# Tuning a nanobody against an actinomycete cupin domain protein

Target, a cupin domain-containing protein from Actinomycetes: MTLHVHLQTARTVGTAAATMRTLASPSSEPTMPFAVWRTELPAGSRGPEHTIDVDQFVVVVEGVIDVTVERSTYVVRSGDGLKLPAGASRTVSASGPAAAATLTVGQPGARASVGDADPVLVPWTA

Starting nanobody (VHH): QVQLQESGGGLVQAGGSLRLSCAASGQTSSRYSMGWFRQAPGKEREFVALIIPPFDATYYADSVQGRFTISRDNAETTVYLQMNSLKPEDTAVYYCAASTTPRFGREEDVSYWGQGTQVTVSS

Structure prediction before any mutation:
């Protein structure tokens, strides 16, 4: 069954660091095997350090992001992608003078952890 | 275990603003989802706003979207509800809520409730 999702009406969740707009998830199509969402990062945004319990793949569609994964930092430019391995600690920032946007795909229902805290469902992936 | 105490309620004219606070005490954790529900006279308690760790993702009922803002302090023990452009329909007892599981504002998922604070919006 064909599904056309318009960005302006997509399910939207905001945080201090970013806005997430879900393009695909089981919430809209129960048999959907993927979660796909757009993340919009204001210039200067810095998200918290965290882990995710599943693999994710991020593509930068506007601007530039800095992603620290464990001890390595990657500067990911528009058009490029980065695989974020399950369990690896990461921090995502838009450190440049312009806002950035990404598309991310991964398994639905991802769980995030900060430090030793119990994993928490990531709402834009469900 | 966890005790929630609301404050900041009161009487305000339509179009006005109020800021509600909810202080958490006892055996608290920065991993609690926290939020606000409200109950108008003769109506069921309804979801208002939710803030979820670890990204502090925020959710709002359609009736308050764009007018209310939920936030949390750096110590993650106090949650605020900034209510702007208040309407008579916002008159209710506002309850702070906390949950040990990440839920999207369903009443049955709430682990701890506050005692409530009255907000009255005069026309």
């Amino acid at each position: 069954m064909t599904l056309h999702v318009h960005l302006q009406t997509a399910r939207t969740v905001g945080t201090a660091a970013a806005t997430m707009r879900t393009l695909a998830s089981p919430s809209s199509e129960p048999t959907m095997p993927f979660a796909v969402w757009r993340t919009e990062l204001p210039a200067g945004s810095r998200g918290p350090e965290h882990t995710i319990d599943v693999d994710q793949f991020v593509v930068v569609v506007e601007g530039v992001i800095d992603v620290t994964v464990e001890r390595s930092t990657y500067v990911v430019r528009s058009g490029d992608g980065l695989k974020l391995p399950a369990g690896a600690s990461r921090t995502v920032s838009a450190s440049g003078p312009a806002a950035a946007a990404t598309l991310t795909v991964g398994q639905p229902g991802a769980r995030a952890s900060v430090g030793d805290a119990d994993p928490v469902l990531v709402p834009w992936t469900a | 275990q966890v005790q929630l105490q609301e404050s900041g309620g009161g009487l305000v004219q339509a179009g006005g603003s109020l800021r509600l606070s909810c202080a958490a005490s006892g055996q608290t954790s920065s991993r609690y989802s926290m939020g606000w529900f409200r109950q108008a006279p003769g109506k069921e308690r309804e979801f208002v706003a939710l803030i979820i760790p670890p990204f502090d993702a925020t959710y709002y009922a359609d009736s308050v979207q764009g007018r209310f803002t939920i936030s949390r302090d750096n110590a993650e023990t106090t949650v605020y509800l900034q209510m702007n452009s208040l309407k008579p329909e916002d008159t209710a007892v506002y309850y702070c809520a906390a949950s040990t599981t990440p839920r999207f504002g369903r009443e049955e998922d709430v682990s701890y409730w506050g005692q409530g604070t009255q907000v009255t919006v005069s026309s």

The site combined a strand, T12 to T15, with loop residues such as R11, P48 and H50 and a largely hydrophobic C-terminal stretch from R111 to A126. In the nanobody's CDR2, P54 and F55 packed against this surface, T58 hydrogen-bonded to target G14, and Y59 touched target V13. R31 of CDR1 and P102 of CDR3 met the C-terminal stretch.

Numbering is sequential along each chain, not by an antibody scheme, and all mutations were in the nanobody. Every structure and binding effect here was computed, not measured.

## Trial 1: F104Y

With F104Y, the interface was predicted to bind about as well as before. This CDR3 phenylalanine had no stable contact, whereas tyrosine packed against target R11 and P123, hydrogen-bonding to R11 and the P123 backbone. Nanobody R31 gained a salt bridge to target D118, while Y59 left target V13. The new contacts brought no clear net benefit, and the starting design remained the baseline.

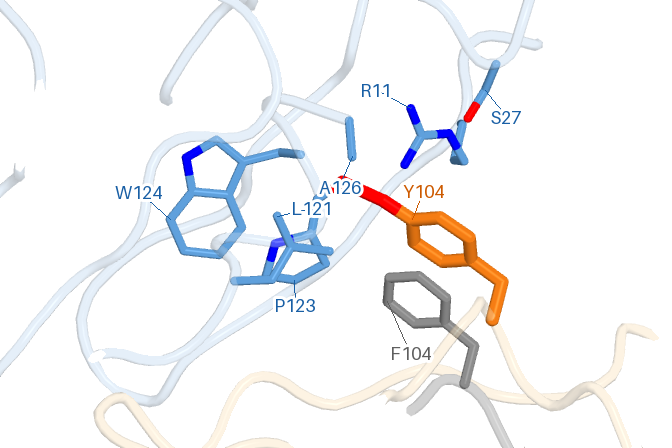
F104Y near target R11 and P123, with the old side chain gray, the new one orange and target residues blue. Each close-up shows one of several predicted models, with close polar atoms joined by dashes; a bond that most other predictions lack is treated as absent in the text.

## Trial 2: P54H

The P54H variant's predicted affinity decreased. Proline had rested against target A112, V114 and V120, but the histidine variant could not be placed reliably. A polar ring may have suited that aliphatic patch poorly, and it was dropped.

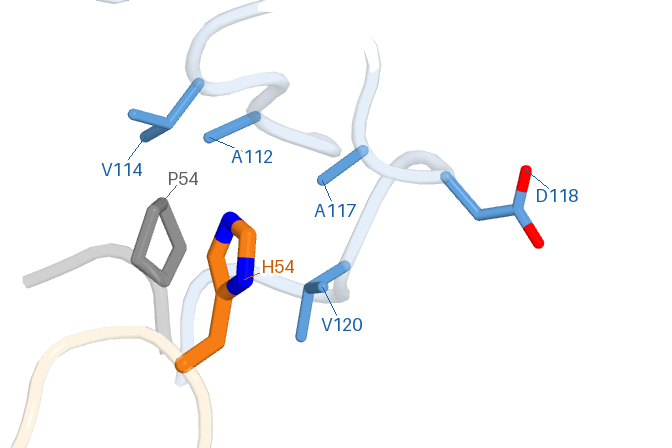
P54H beside target A112, V114 and V120.

## Trial 3: P54A and A57N

For P54A with A57N, the computed verdict was an impaired binder. Alanine offered less surface to proline's hydrophobic patch, while asparagine added a polar group where A57 had grazed target V13 to T15, P123 and W124. With no dependable pose, neither could be singled out, and neither was kept.

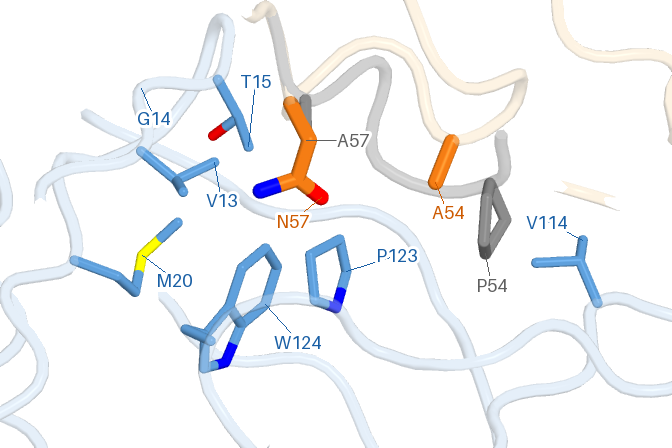
P54A and A57N laid onto the earlier pose, near target V13 to T15, V114, P123 and W124.

## Trial 4: F55P

The F55P form was predicted to perform worse than the baseline and was discarded. F55 had sat among target T15, P48, H50, A112 and W124. The variant's placement was uncertain, but proline probably could not fill that space and may have distorted CDR2.

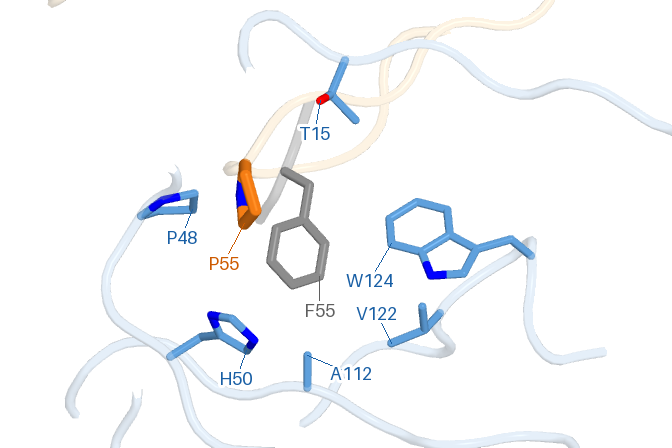
F55P laid onto the earlier pose, among target T15, P48, H50 and W124.

## Trial 5: F55R

With F55R, the modelled interface bound worse, so phenylalanine stayed. No convincing complex emerged. Arginine had the reach, but would presumably have buried a charge in the pocket by target H50 and W124.

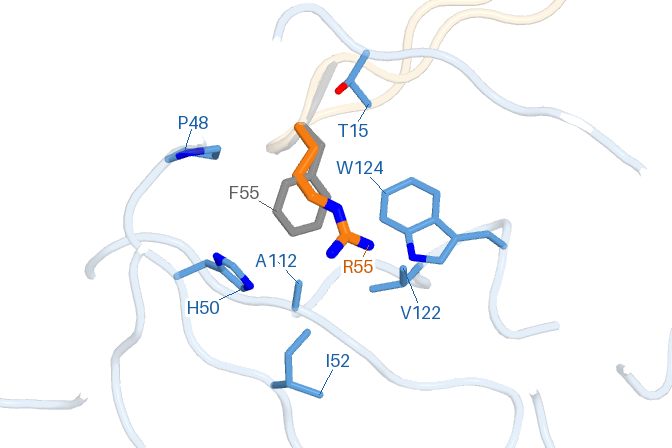
F55R laid onto the earlier pose, among target P48, H50, V122 and W124.

## Trial 6: A57D

Predicted affinity fell with A57D, which was not retained. Alanine had only brushed the target strand, P123 and W124, and the variant's pose was unresolved. A carboxylate there may have lost water without finding a partner.

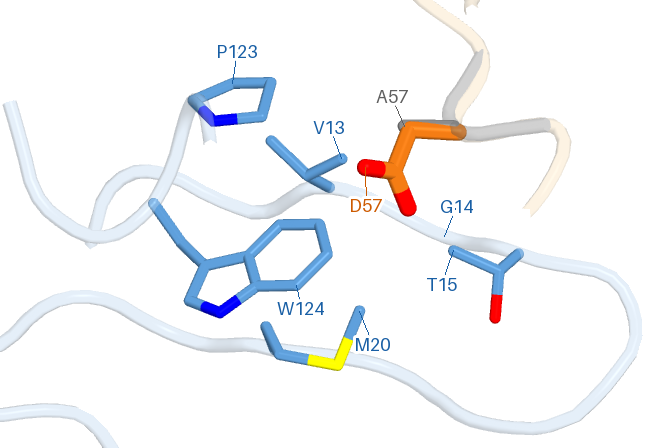
A57D laid onto the earlier pose, near target V13 to T15, P123 and W124.

## Trial 7: F55Y

F55Y was also computed to be an impaired binder and was set aside. It only added a hydroxyl to the ring lying against target P48, H50 and W124, yet left no trustworthy pose. The pocket may have lacked room or a partner for that group.

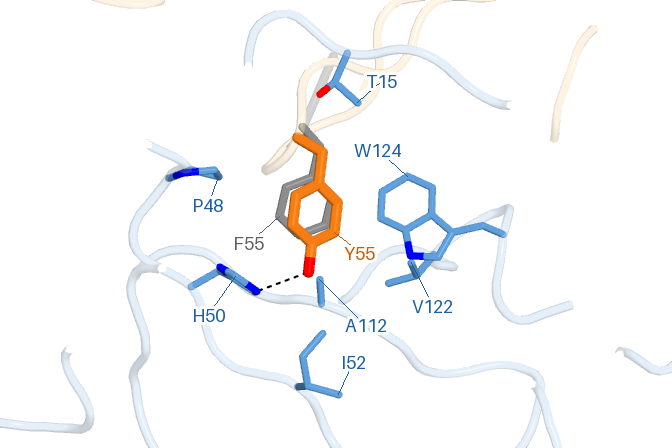
F55Y among target T15, P48, H50 and W124.

## Trial 8: F55N

Against the target, F55N was expected to do worse than the baseline, which stood. Its binding geometry was uncertain, and a small amide seemed unlikely to replace the ring's packing. Together, the substitutions at 55 suggested a need for both shape and nonpolar character.

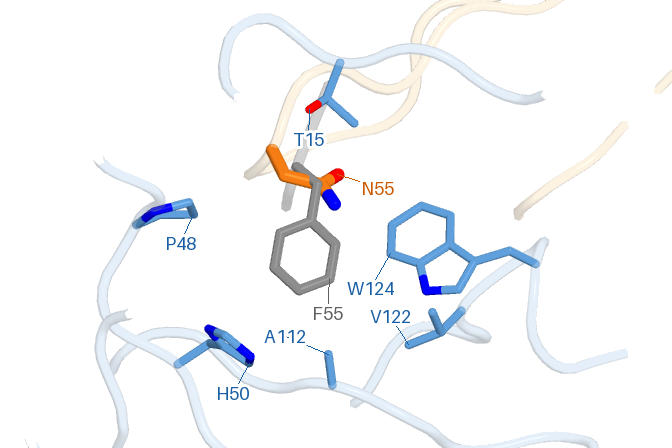
F55N laid onto the earlier pose, among target T15, P48, H50 and W124.

## Trial 9: T100V

The T100V interface was predicted to bind no differently. Neither residue at this CDR3 position engaged the target consistently, which probably explained the tolerance. Elsewhere, nanobody R31 moved from target A117 to D118, F104 met target R11, and Y59 left target V13. Threonine was retained.

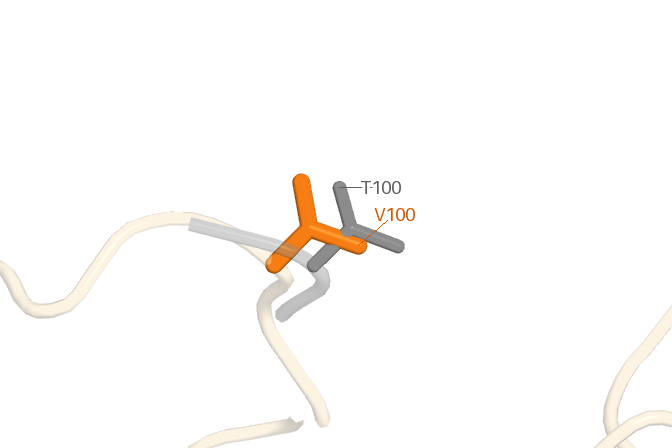
T100V, with the old binder laid onto the new pose and no target residue close enough to draw.

## Trial 10: P53F

Computed affinity decreased with P53F, so proline stayed. This CDR2 residue had only skimmed target V120, and the variant gave no reliable complex. The contacts did not explain the loss.

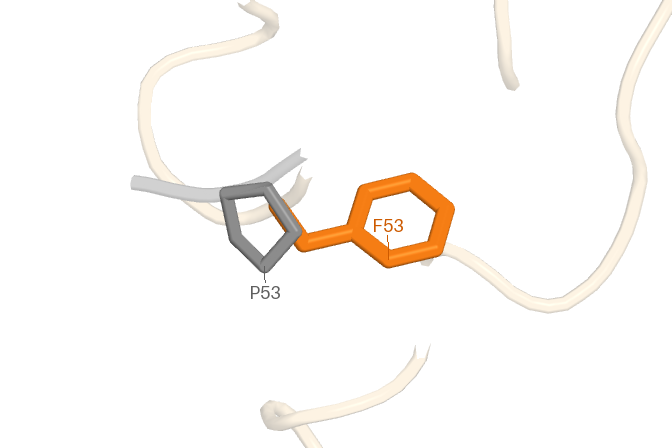
P53F, with no target residue close enough to draw.

## Trial 11: P54L

The predicted verdict on P54L was an improved binder. The pose shifted, with leucine keeping proline's contacts to target A112 and V120 and exchanging V114 for V122. Nanobody F55 moved from target A112 to V114, and R31 left target A117. Leucine probably filled this hydrophobic patch better than proline, with more surface than alanine and none of histidine's polarity. It became the baseline.

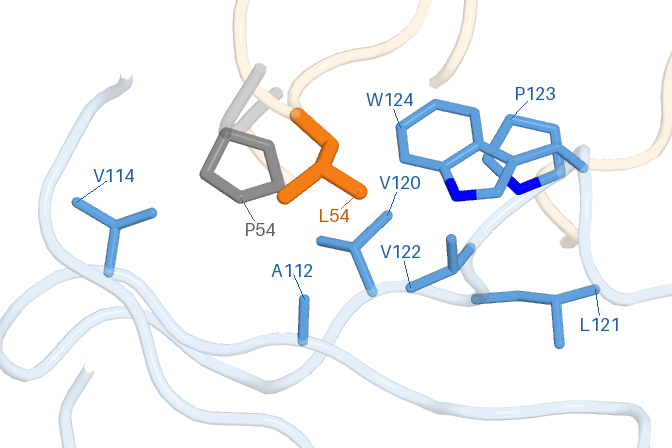
P54L beside target A112, V114, V120 and V122.

## Trial 12: A57D

On the L54 background, A57D was predicted to perform far worse than the baseline and was again rejected. Alanine had still only grazed target V13 to T15 and W124, and aspartate again prevented reliable placement. Light contact evidently did not imply room for a charge.

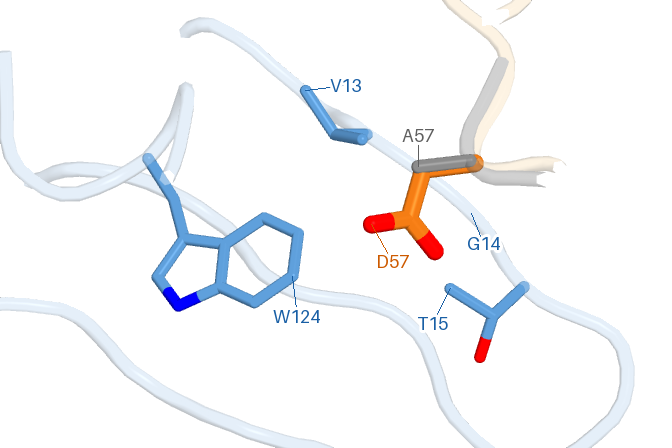
A57D laid onto the earlier pose, near target V13 to T15 and W124.

## Trial 13: P53R and F104V

With P53R and F104V, the modelled interface bound about as well as the baseline. Arginine packed against target V120, which proline had merely brushed, and hydrogen-bonded to the target D118 backbone. Valine kept phenylalanine's contact with target R11 and added P123. Position 53 could thus accept a long side chain, although the two effects may have offset each other. Neither was carried forward.

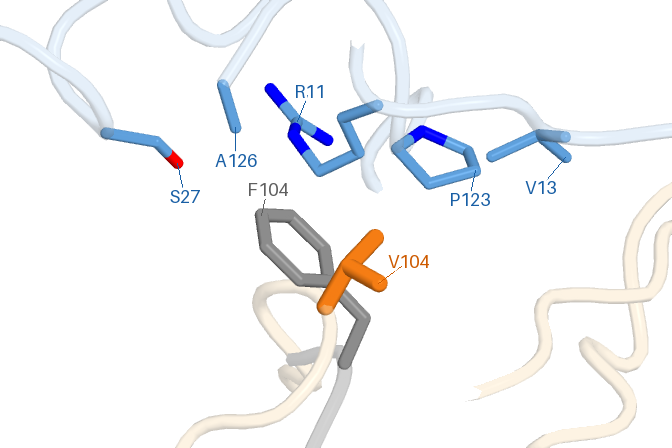
F104V near target R11, S27 and P123.

## Trial 14: I52Y and F104W

Predicted affinity rose sharply with I52Y and F104W. In CDR2, isoleucine had touched target P123, while tyrosine spanned P123 and V13, the latter no longer contacted by nanobody Y59. Tryptophan kept phenylalanine's packing against target R11 and reached S27 and A126. The broader rings plausibly covered more surface, but neither was tested alone, so the credit belonged to the pair. Both entered the baseline.

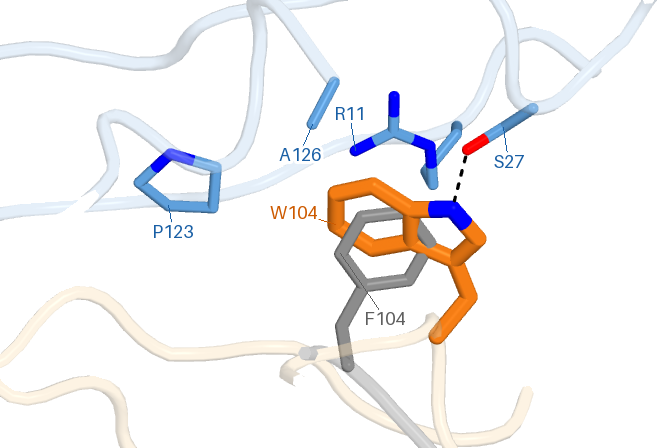
F104W near target R11, S27, P123 and A126.

## Trial 15: T101E

T101E was computed to be an improved binder. This CDR3 threonine had made no lasting contact, whereas glutamate formed a salt bridge with target R111. Nanobody R31 also gained a hydrogen bond to the target P119 backbone. Unlike aspartate at 57, this acid had a clear partner, the likely source of the gain. It joined the baseline.

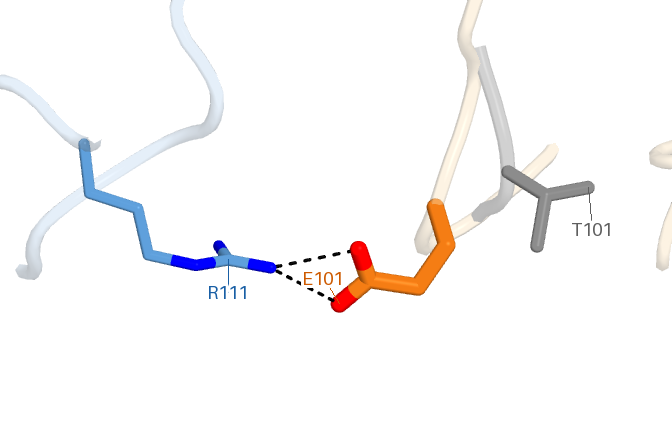
T101E beside target R111.

## Trial 16: M34I and T58H

The form carrying M34I and T58H was predicted to perform worse than the baseline. Position 34, in CDR1, made no steady target contact either way. H58 preserved the main-chain hydrogen bond to target G14, added further bonding to that backbone, and packed against G14 and T15.

Nanobody P102 and R103 reached target A126 and S27, respectively. R31 lost its contacts with target D118 and P119, but also its potentially repulsive approach to R111. These mixed changes gave no clear cause, and both mutations were dropped.

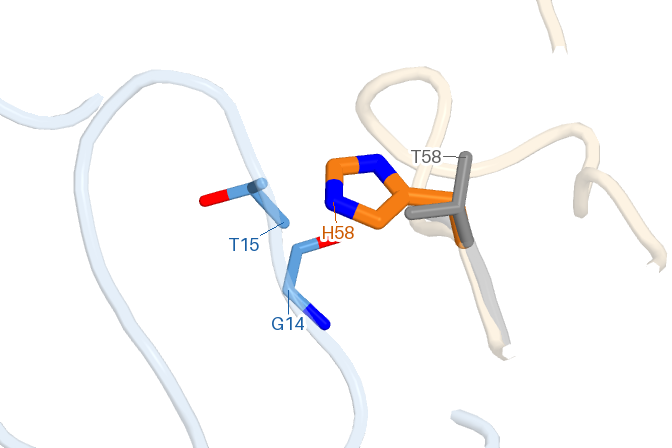
T58H beside target G14 and T15.

## Trial 17: T58H

With T58H alone, the interface was again predicted to bind worse, so M34I was not needed for a loss. Histidine made the same additional contacts with target G14 and T15, while nanobody W104 lost target S27. The larger ring may have disturbed the wider fit, though the contacts did not settle this. Threonine stayed.

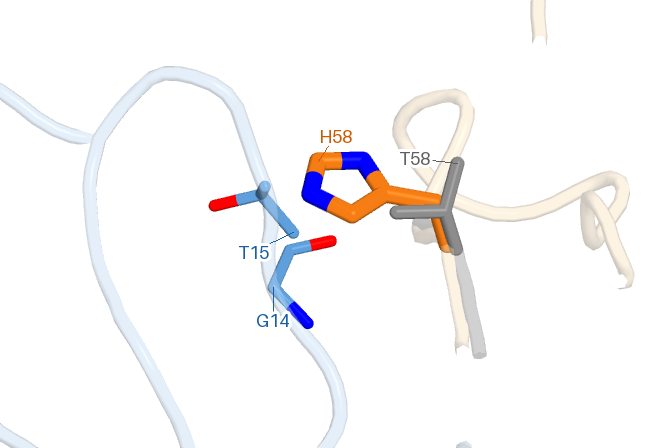
T58H on its own, beside target G14 and T15.

## The resulting design

The best design carried I52Y, P54L, T101E and F104W. It was predicted to bind far better than the start, with a confidently modelled interface.

Final nanobody: QVQLQESGGGLVQAGGSLRLSCAASGQTSSRYSMGWFRQAPGKEREFVALIYPLFDATYYADSVQGRFTISRDNAETTVYLQMNSLKPEDTAVYYCAASTEPRWGREEDVSYWGQGTQVTVSS

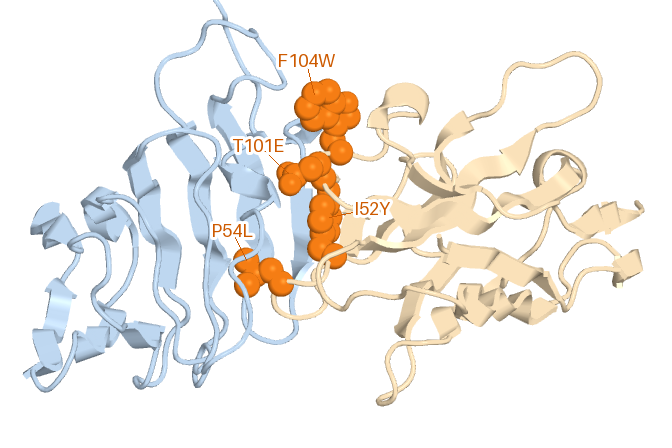
The final complex, with the target pale blue, the nanobody pale orange and the changed side chains as orange spheres.

## What this target wants from a binder

The predictions favored a hydrophobic CDR2 core: leucine at 54 against target A112, V120, V122 and W124, and phenylalanine at 55 against target T15, P48, H50, V114 and W124. Beside it, they favored alanine at 57 and threonine at 58, whose backbone paired with target G14.

Around that core, they favored large aromatics as a pair, Y52 over target V13 and P123 and W104 against target R11 and S27, plus glutamate at 101 facing target R111. Nanobody R31 contacted target D118 to V120, and Y59 met target R11, but neither was mutated.

The predictions argued against replacing F55, even with tyrosine, and against phenylalanine at 53, histidine at 54 or 58, and aspartate at 57. Extra contacts alone did not ensure better predicted binding, which came with nonpolar bulk on hydrophobic surfaces and a charge facing its opposite.